A surface that mixes exposed hydrocarbon with charged side chains poses a double problem: a binder must cover the nonpolar patches without stranding the neighbouring charges away from water or a partner. The site considered here, on an N-acetyltransferase from Actinomycetes, was of this kind, with leucines lying among lysines and aspartates. The binder was an antibody Fv.

The target sequence, possibly a single domain of the enzyme, was: MPTEIVDNSTESRFEILVDGRVAGFADYKLLPTKIVFTHTEVLREFEGQGLAGQLVKHALDASRDTGLKVSPLCPYVKRYIERHPDYQDLLSG

The starting design was: VH: QVQLVQSGAEVKKPGASVKVSCKASGYTLTNAIIHWVRQAPGQGLEWMGRIRHSNGNTKYAPRLQDRVTMTRDTSTSTVYMELSSLRSEDTAVYYCARLPFRIGDAYWGQGTTVTVSS VL: DVVMTQSPLSLPVTLGQPASISCKSSQSLVDIFGDAELHWFQQRPGQSPRRLIYKVSDRDSGVPDRFSGSGSGTDFTLKISRVEAEDVGVYYCMQVLEFPFTFGQGTRLEIK

Co-folded model of the target and the binder:
Amino acid sequence: MPTEIVDNSTESRFEILVDGRVAGFADYKLLPTKIVFTHTEVLREFEGQGLAGQLVKHALDASRDTGLKVSPLCPYVKRYIERHPDYQDLLSG
Amino acid sequence: QVQLVQSGAEVKKPGASVKVSCKASGYTLTNAIIHWVRQAPGQGLEWMGRIRHSNGNTKYAPRLQDRVTMTRDTSTSTVYMELSSLRSEDTAVYYCARLPFRIGDAYWGQGTTVTVSS
Amino acid sequence: DVVMTQSPLSLPVTLGQPASISCKSSQSLVDIFGDAELHWFQQRPGQSPRRLIYKVSDRDSGVPDRFSGSGSGTDFTLKISRVEAEDVGVYYCMQVLEFPFTFGQGTRLEIK
Repeated sequence: MPTEIVDNSTESRFEILVDGRVAGFADYKLLPTKIVFTHTEVLREFEGQGLAGQLVKHALDASRDTGLKVSPLCPYVKRYIERHPDYQDLLSG
Repeated sequence: QVQLVQSGAEVKKPGASVKVSCKASGYTLTNAIIHWVRQAPGQGLEWMGRIRHSNGNTKYAPRLQDRVTMTRDTSTSTVYMELSSLRSEDTAVYYCARLPFRIGDAYWGQGTTVTVSS
Repeated sequence: DVVMTQSPLSLPVTLGQPASISCKSSQSLVDIFGDAELHWFQQRPGQSPRRLIYKVSDRDSGVPDRFSGSGSGTDFTLKISRVEAEDVGVYYCMQVLEFPFTFGQGTRLEIK
């Protein structure tokens, strides 16, 4: 299925699109030096396809490019970083 | 080698505008946040603002907000800083910089001298 | 705006001796996550600035370990354990807690 991940800066969230439809999102808040991930959700009809992992990977890669530190208030993002040590260098503190 | 390369020196009259470019070399800016900092002769550093290259989102220092505009061209990995209604106190070296808030990847451009004189 | 005050403004040092630069902020630089948002920069004569220290005490890549940062809240210090000739220049602290980001006035380090 064609998927695309976009940064919807108007809504302050990364979105994963499947066939042009929003299938999930990762909400964030920007501080001067940090990006704070607050909520991650994949819509029910799209669950079980690994979309949340793809979305969070993209969001963390984009955060690295910005130079912002990551604060993972969202439990999904927090666990993703715990399972993927290459992203631990992004953590604030 | 990654570099930020700025446009050349400018001499301007009061009331004019100047537009300084800052282009990544050996690196694609993509989501980078680029800061602009200036330094008047013999003086310290002043933060002017910053732009996110990917989406053009800006934050300006309130002192300059009415006169500064930062833009970007995603196809050329370039950001621009334009300062209008120039005054003699705007004479400075203008730097662009990538300043991540973690280890590594901090880069400054070589600086652009802008001289405002009648 | 957060005011950053450095002292001394001029710092002559004998080669091989320690140097210490103070930076004070007009308000706490600790953010809501407990991080202090202060950086240190070096500007050698005729050059662009270079970041030495981020987040109070973390040395940037390629910065010699003779440079160290410390402090908390509103009081911060950059130390050079043994000054070398290449350390001549102006040193700036910068707060990045809130916009606009602001620098101290600079401390000119010279070899006497």

All structures were modelled, and each mutation's effect on binding was computed rather than measured. Residues were numbered sequentially along each chain, not by an antibody convention. Each trial was built on, and compared with, the best design so far, called the reference.

The first trial made light-chain F33H in CDR-L1, where the phenylalanine lay against target Leu31, Lys34, Val36 and Ser71. For this variant, predicted affinity fell far below that of the reference. No reliable complex emerged, so the histidine's contacts were unknown. A smaller, more polar ring was probably a poor cover for this largely nonpolar stretch of strand.

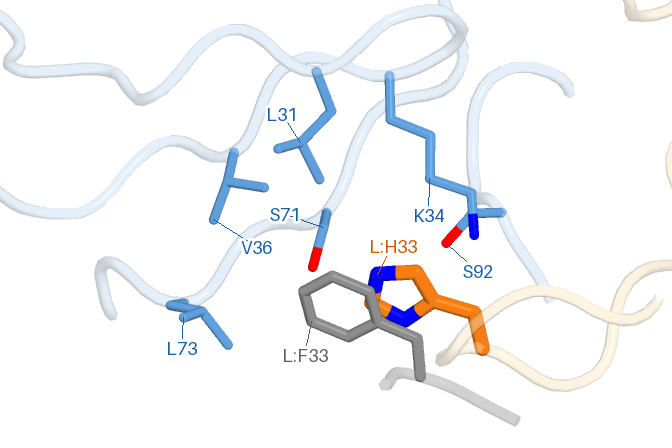
Light-chain F33H is shown with the old side chain in gray, the new one in orange, and target residues including Leu31, Lys34, Val36 and Ser71 in blue. Dashes in these pictures mark polar contacts in a single prediction; the text follows the consensus of the predictions, so the two can differ.

The second trial combined heavy-chain I33Q/R98N. Ile33 in CDR-H1 had rested on target Thr66 and Leu68, while Arg98 in CDR-H3 had hydrogen-bonded to the backbone of target Asp65. The variant was predicted to lose much of its affinity, and it could not be placed on the target with confidence. Either a polar amide at a nonpolar contact or a donor too short to reach the backbone could have been responsible.

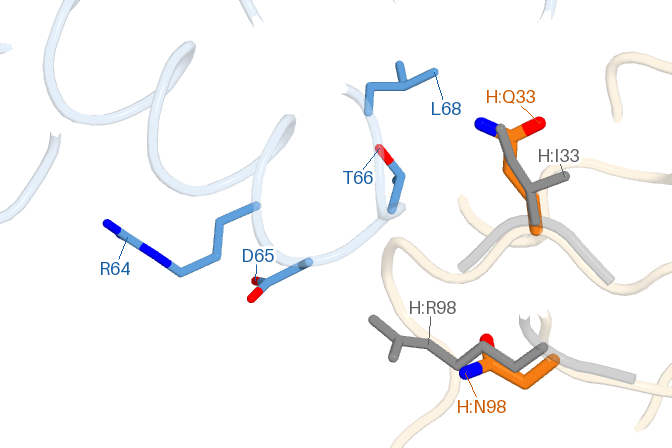
Heavy-chain I33Q/R98N is shown with target Arg64, Asp65, Thr66 and Leu68.

Heavy-chain P100S replaced a CDR-H3 proline that sat against target Gly67. Computed binding went up, and the variant became the reference. Serine kept the same contact, while heavy-chain Thr30 lost its hydrogen bond to target Asp65, so the contacts did not explain the gain. Removing the proline ring may have let the loop's backbone settle more comfortably.

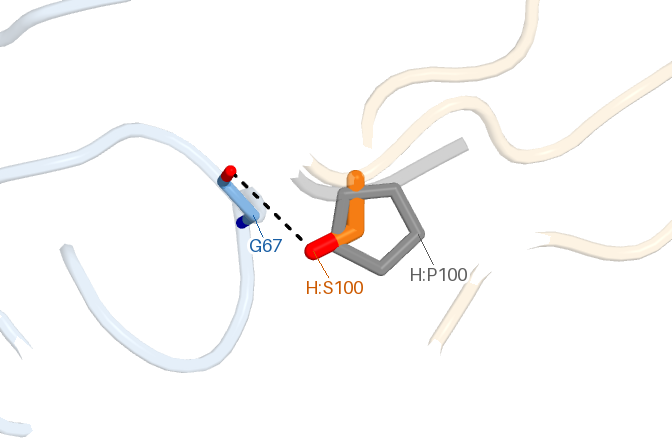
Heavy-chain P100S is shown beside target Gly67.

Heavy-chain I33V removed a single carbon from the side chain that touched target Thr66 and Leu68. Predicted affinity dropped steeply relative to the reference, and the modelled binding position became uncertain. Since valine is also nonpolar and beta-branched, the result suggested that this position needed the full reach of isoleucine.

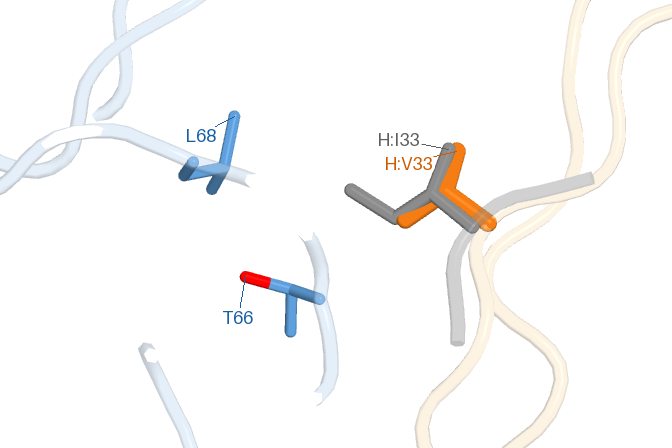
Heavy-chain I33V is shown with target Thr66 and Leu68.

In CDR-H2, heavy-chain N55H changed an asparagine that only grazed target Asp7 and Ser9. The variant kept about the same predicted affinity and was not carried forward. Histidine hydrogen-bonded to Asp7 and lay against both residues. The added contact may have done little more than repay the cost of taking polar groups out of water.

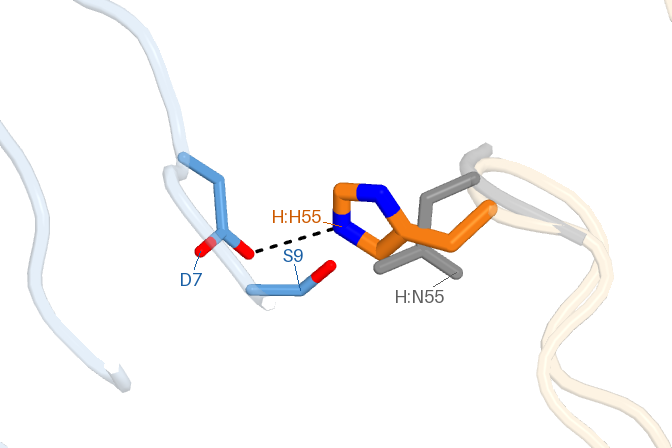
Heavy-chain N55H is shown with target Asp7 and Ser9.

Light-chain F33N exchanged the ring that now covered target Leu31, Lys34, Val36, Ser71 and Leu73 for a small amide. Modelled binding was far weaker than in the reference. Asparagine hydrogen-bonded to target Lys34 and Ser71 and touched Ser92, but the leucine and valine contacts vanished, as did the salt bridge from light-chain Glu37 to target Lys34. Together with F33H, this implied that polar groups could not substitute for a broad nonpolar face here.

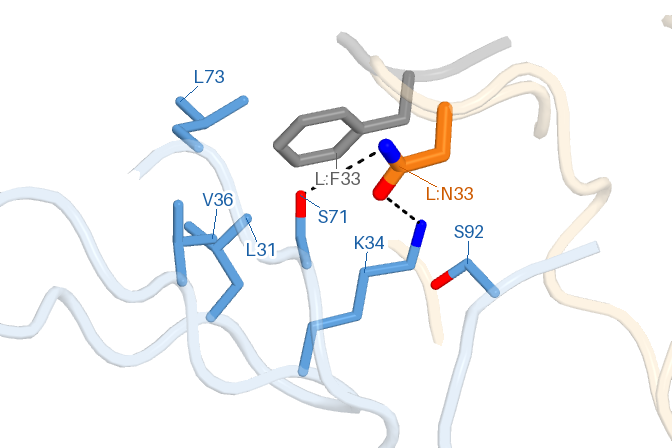
Light-chain F33N is shown with target Leu31, Lys34, Val36, Ser71, Leu73 and Ser92.

Heavy-chain R52N replaced a CDR-H2 arginine that formed a salt bridge with target Asp7. Expected affinity for the target fell sharply. Asparagine merely brushed target Thr66, and contacts shifted elsewhere: among other changes, heavy-chain Phe101 lost its backbone hydrogen bond to target Gly67, while heavy-chain Ile33 gained one to Thr66. The short polar side chain apparently supplied neither a charge pair nor nonpolar surface in its place.

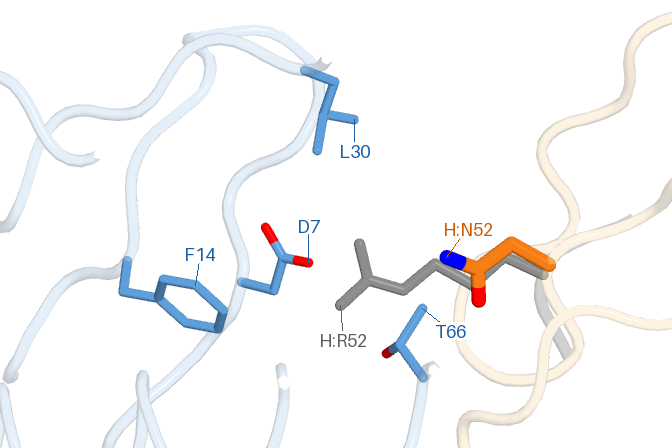
Heavy-chain R52N is shown with target Asp7, Phe14, Leu30 and Thr66.

The eighth trial, heavy-chain R102K/light-chain E37D, conserved both charges. Arg102 had lain near the similarly charged target Arg64, and Glu37 had touched and hydrogen-bonded to target Thr33 while pairing with Lys34. The variant suffered a large predicted loss of affinity and gave no trustworthy complex. Aspartate has less reach than glutamate, and lysine lacks arginine's flat array of hydrogen-bond donors, but the trial could not separate these possible causes.

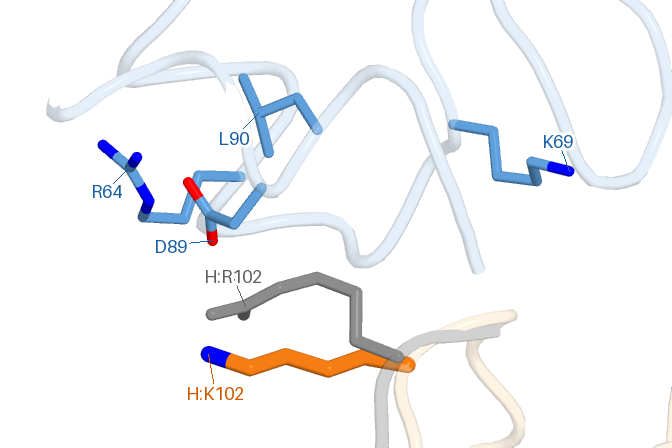
Heavy-chain R102K is shown with target Arg64, Lys69, Asp89 and Leu90.

Light-chain V96L lengthened a CDR-L3 side chain that rested on target Thr33. Computed binding went down steeply, leaving no dependable picture of the interface. Leucine is larger and branches farther from the backbone, so it may have crowded a space that valine fitted closely.

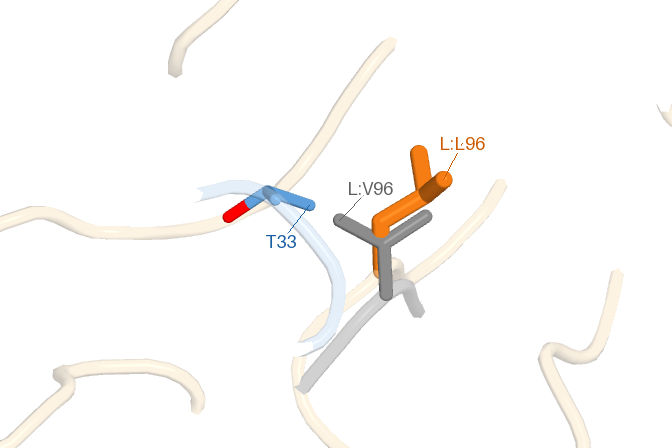
Light-chain V96L is shown beside target Thr33.

Heavy-chain D105E extended a CDR-H3 aspartate that had no persistent contact with the target. Predicted affinity rose, and the mutation joined P100S in the reference. Glutamate made no lasting contact either, but heavy-chain Arg102 gained a backbone hydrogen bond with target Gly67, and heavy-chain Asn55 now hydrogen-bonded to target Asp7 and touched Ser9. The benefit was presumably indirect, perhaps arising from the way CDR-H3 was supported.

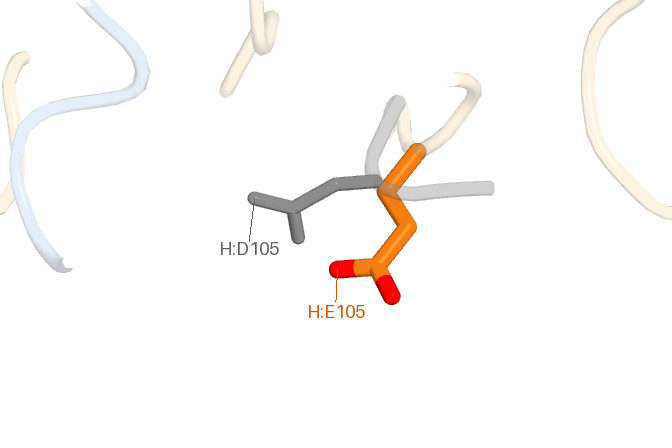
Heavy-chain D105E is shown with no target residue near enough to be drawn.

Heavy-chain R52F put an aromatic ring in place of the arginine paired with target Asp7. The variant gained predicted affinity and became the reference. Phenylalanine gave up the salt bridge and settled against target Leu30 and Leu68. Positive charge was therefore dispensable here, apparently provided that its replacement, unlike asparagine, offered nonpolar surface to the nearby leucines.

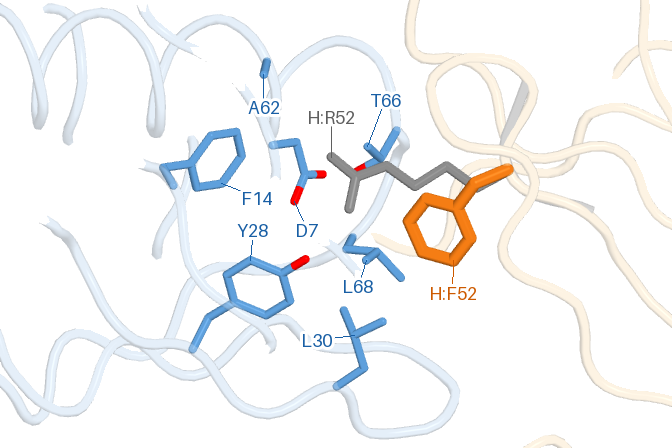
Heavy-chain R52F is shown among target residues including Asp7, Leu30, Thr66 and Leu68.

Heavy-chain F52V then swapped that ring, lying on target Leu30 and Leu68, for a small branched side chain. Modelled binding was about level, and the reference retained phenylalanine. Valine made only glancing contact with Leu30, while heavy-chain Asn55 gained packing against target Asp7. The contacts did not fully explain this tolerance, but the contrast with the similarly sized asparagine suggested that nonpolar character mattered more than bulk.

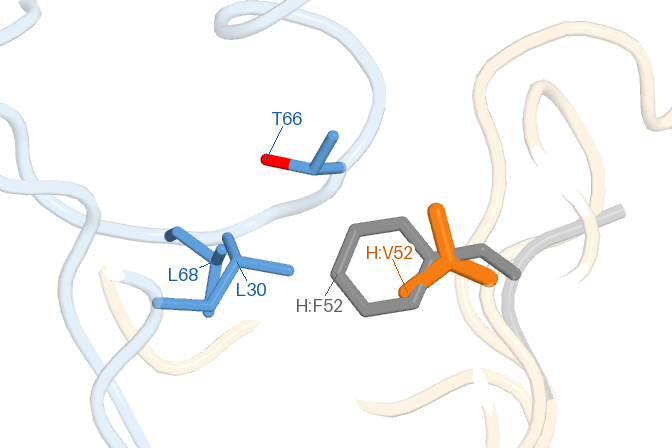
Heavy-chain F52V is shown with target Leu30, Thr66 and Leu68.

Heavy-chain L99I moved the branch point of a CDR-H3 residue that did not consistently touch the target. Predicted affinity stayed level, and the reference was unchanged. Isoleucine likewise made no regular contact, although light-chain Lys55 lost its packing and hydrogen bond with target Gly93. That interaction, at the very end of the target chain, probably contributed little.

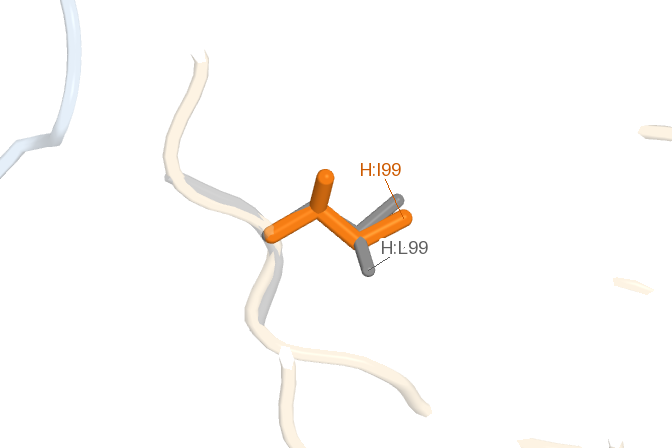
Heavy-chain L99I is shown with no target residue within drawing distance.

Heavy-chain R102E reversed a charge in CDR-H3. Although close to the positive target Arg64, the arginine had hydrogen-bonded to the target backbone at Arg64, Gly67 and Asp89, formed a salt bridge with Asp89 and leaned on Leu90. The variant was predicted to lose affinity heavily. Glutamate instead met target Thr33, Lys34 and Lys69, pairing with Lys34, and heavy-chain Phe101 lost its backbone bond to target Gly67. The acid was probably drawn away from Asp89 toward the lysines, unseating the loop.

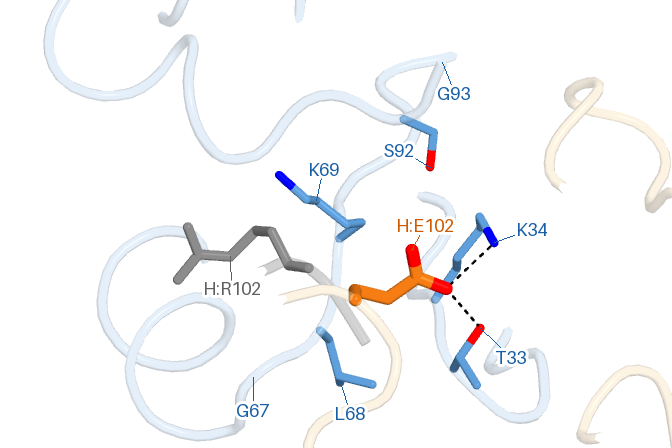
Heavy-chain R102E is shown among target residues including Thr33, Lys34, Gly67 and Lys69.

Heavy-chain F101T altered the adjacent residue, which touched target Thr33 and shared a backbone hydrogen bond with Gly67. Computed binding went down, though less drastically than with R102E. Threonine preserved both interactions and added hydrogen bonds to the backbone of both residues, while light-chain Lys55 again parted from target Gly93. The new polar bonds seemingly did not compensate for the surface that the larger ring could bury.

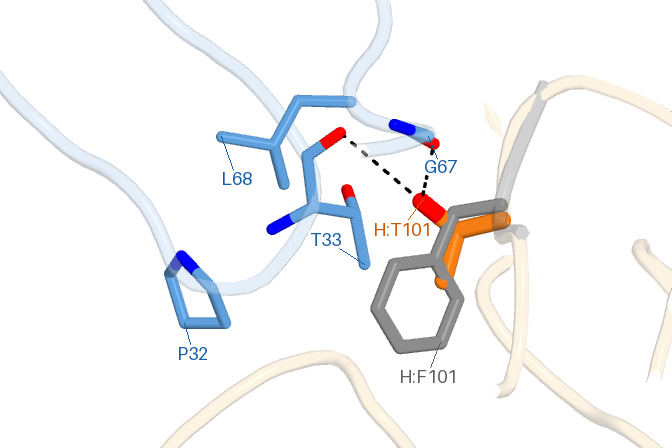
Heavy-chain F101T is shown with target Pro32, Thr33, Gly67 and Leu68.

Light-chain D31Y replaced a CDR-L1 aspartate that formed a salt bridge with target Lys34. Expected affinity fell far below that of the reference, and no binding position could be assigned with confidence. Tyrosine would have removed part of the negative charge around the lysine, and its bulk may also have been hard to accommodate.

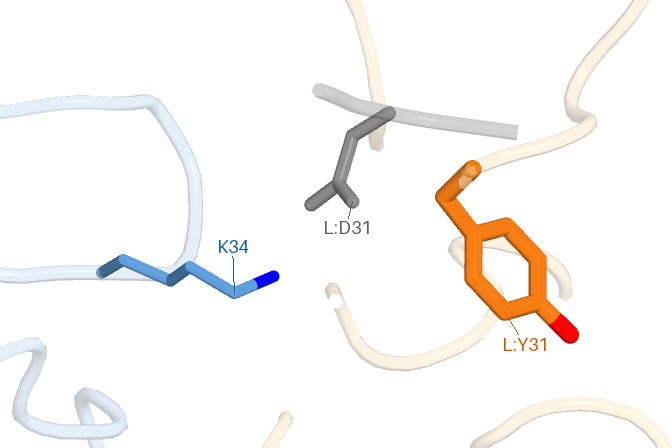
Light-chain D31Y is shown laid onto the earlier design's pose, beside target Lys34.

The next trial joined heavy-chain N55H/light-chain A36T. Asn55 by now hydrogen-bonded to target Asp7 and touched Ser9, whereas Ala36 in CDR-L1 had no sustained target contact. The variant gained predicted affinity and became the reference. Histidine kept the asparagine's interactions and added packing on Asp7, threonine remained without a lasting contact, and heavy-chain Thr30 recovered its hydrogen bond to target Asp65. N55H alone had been neutral in an earlier background and A36T was never tried alone, so neither could be given the credit.

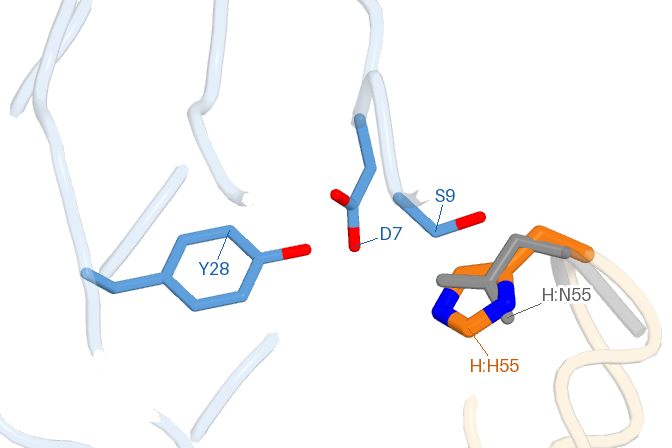
Heavy-chain N55H is shown with target Asp7, Ser9 and Tyr28.

This design, carrying heavy-chain R52F/N55H/P100S/D105E and light-chain A36T, was the best of the series. Its interface was modelled with confidence, and its predicted binding far exceeded that of the start.

Its sequence was: VH: QVQLVQSGAEVKKPGASVKVSCKASGYTLTNAIIHWVRQAPGQGLEWMGRIFHSHGNTKYAPRLQDRVTMTRDTSTSTVYMELSSLRSEDTAVYYCARLSFRIGEAYWGQGTTVTVSS VL: DVVMTQSPLSLPVTLGQPASISCKSSQSLVDIFGDTELHWFQQRPGQSPRRLIYKVSDRDSGVPDRFSGSGSGTDFTLKISRVEAEDVGVYYCMQVLEFPFTFGQGTRLEIK

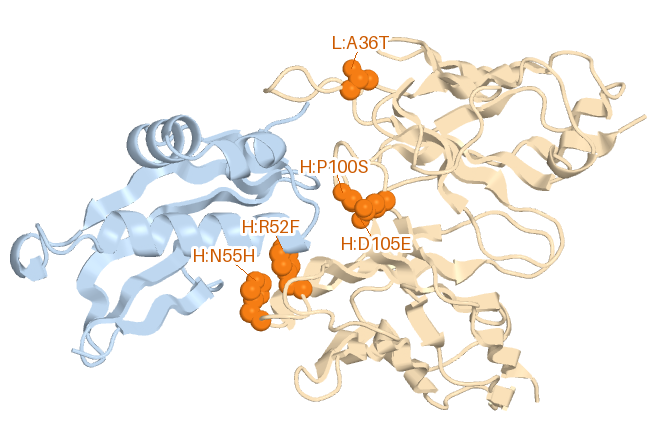
The whole final complex is shown with the target in pale blue, the binder in pale orange, and the side chains that differ from the start as orange spheres.

Overall, the predictions favored well-fitted nonpolar side chains on the target's hydrocarbon surfaces: light-chain Phe33 over target Leu31, Val36 and Leu73, heavy-chain Ile33 against target Thr66 and Leu68, and light-chain Val96 and heavy-chain Phe101 beside target Thr33. At heavy-chain position 52, near target Leu30, either phenylalanine or valine served.

Around these patches they favored complementary charge, with light-chain Asp31, Asp35 and Glu37 surrounding target Lys34 and heavy-chain Arg102 reaching target Asp89. In CDR-H3, whose backbone bonded to target Gly67, they preferred serine to proline at position 100 and glutamate to aspartate at 105. They argued against polar replacements at the nonpolar contacts, even those that added hydrogen bonds, against tyrosine at light-chain 31 or an acid at heavy-chain 102, and against shortening heavy-chain Ile33 or enlarging light-chain Val96 by even one carbon.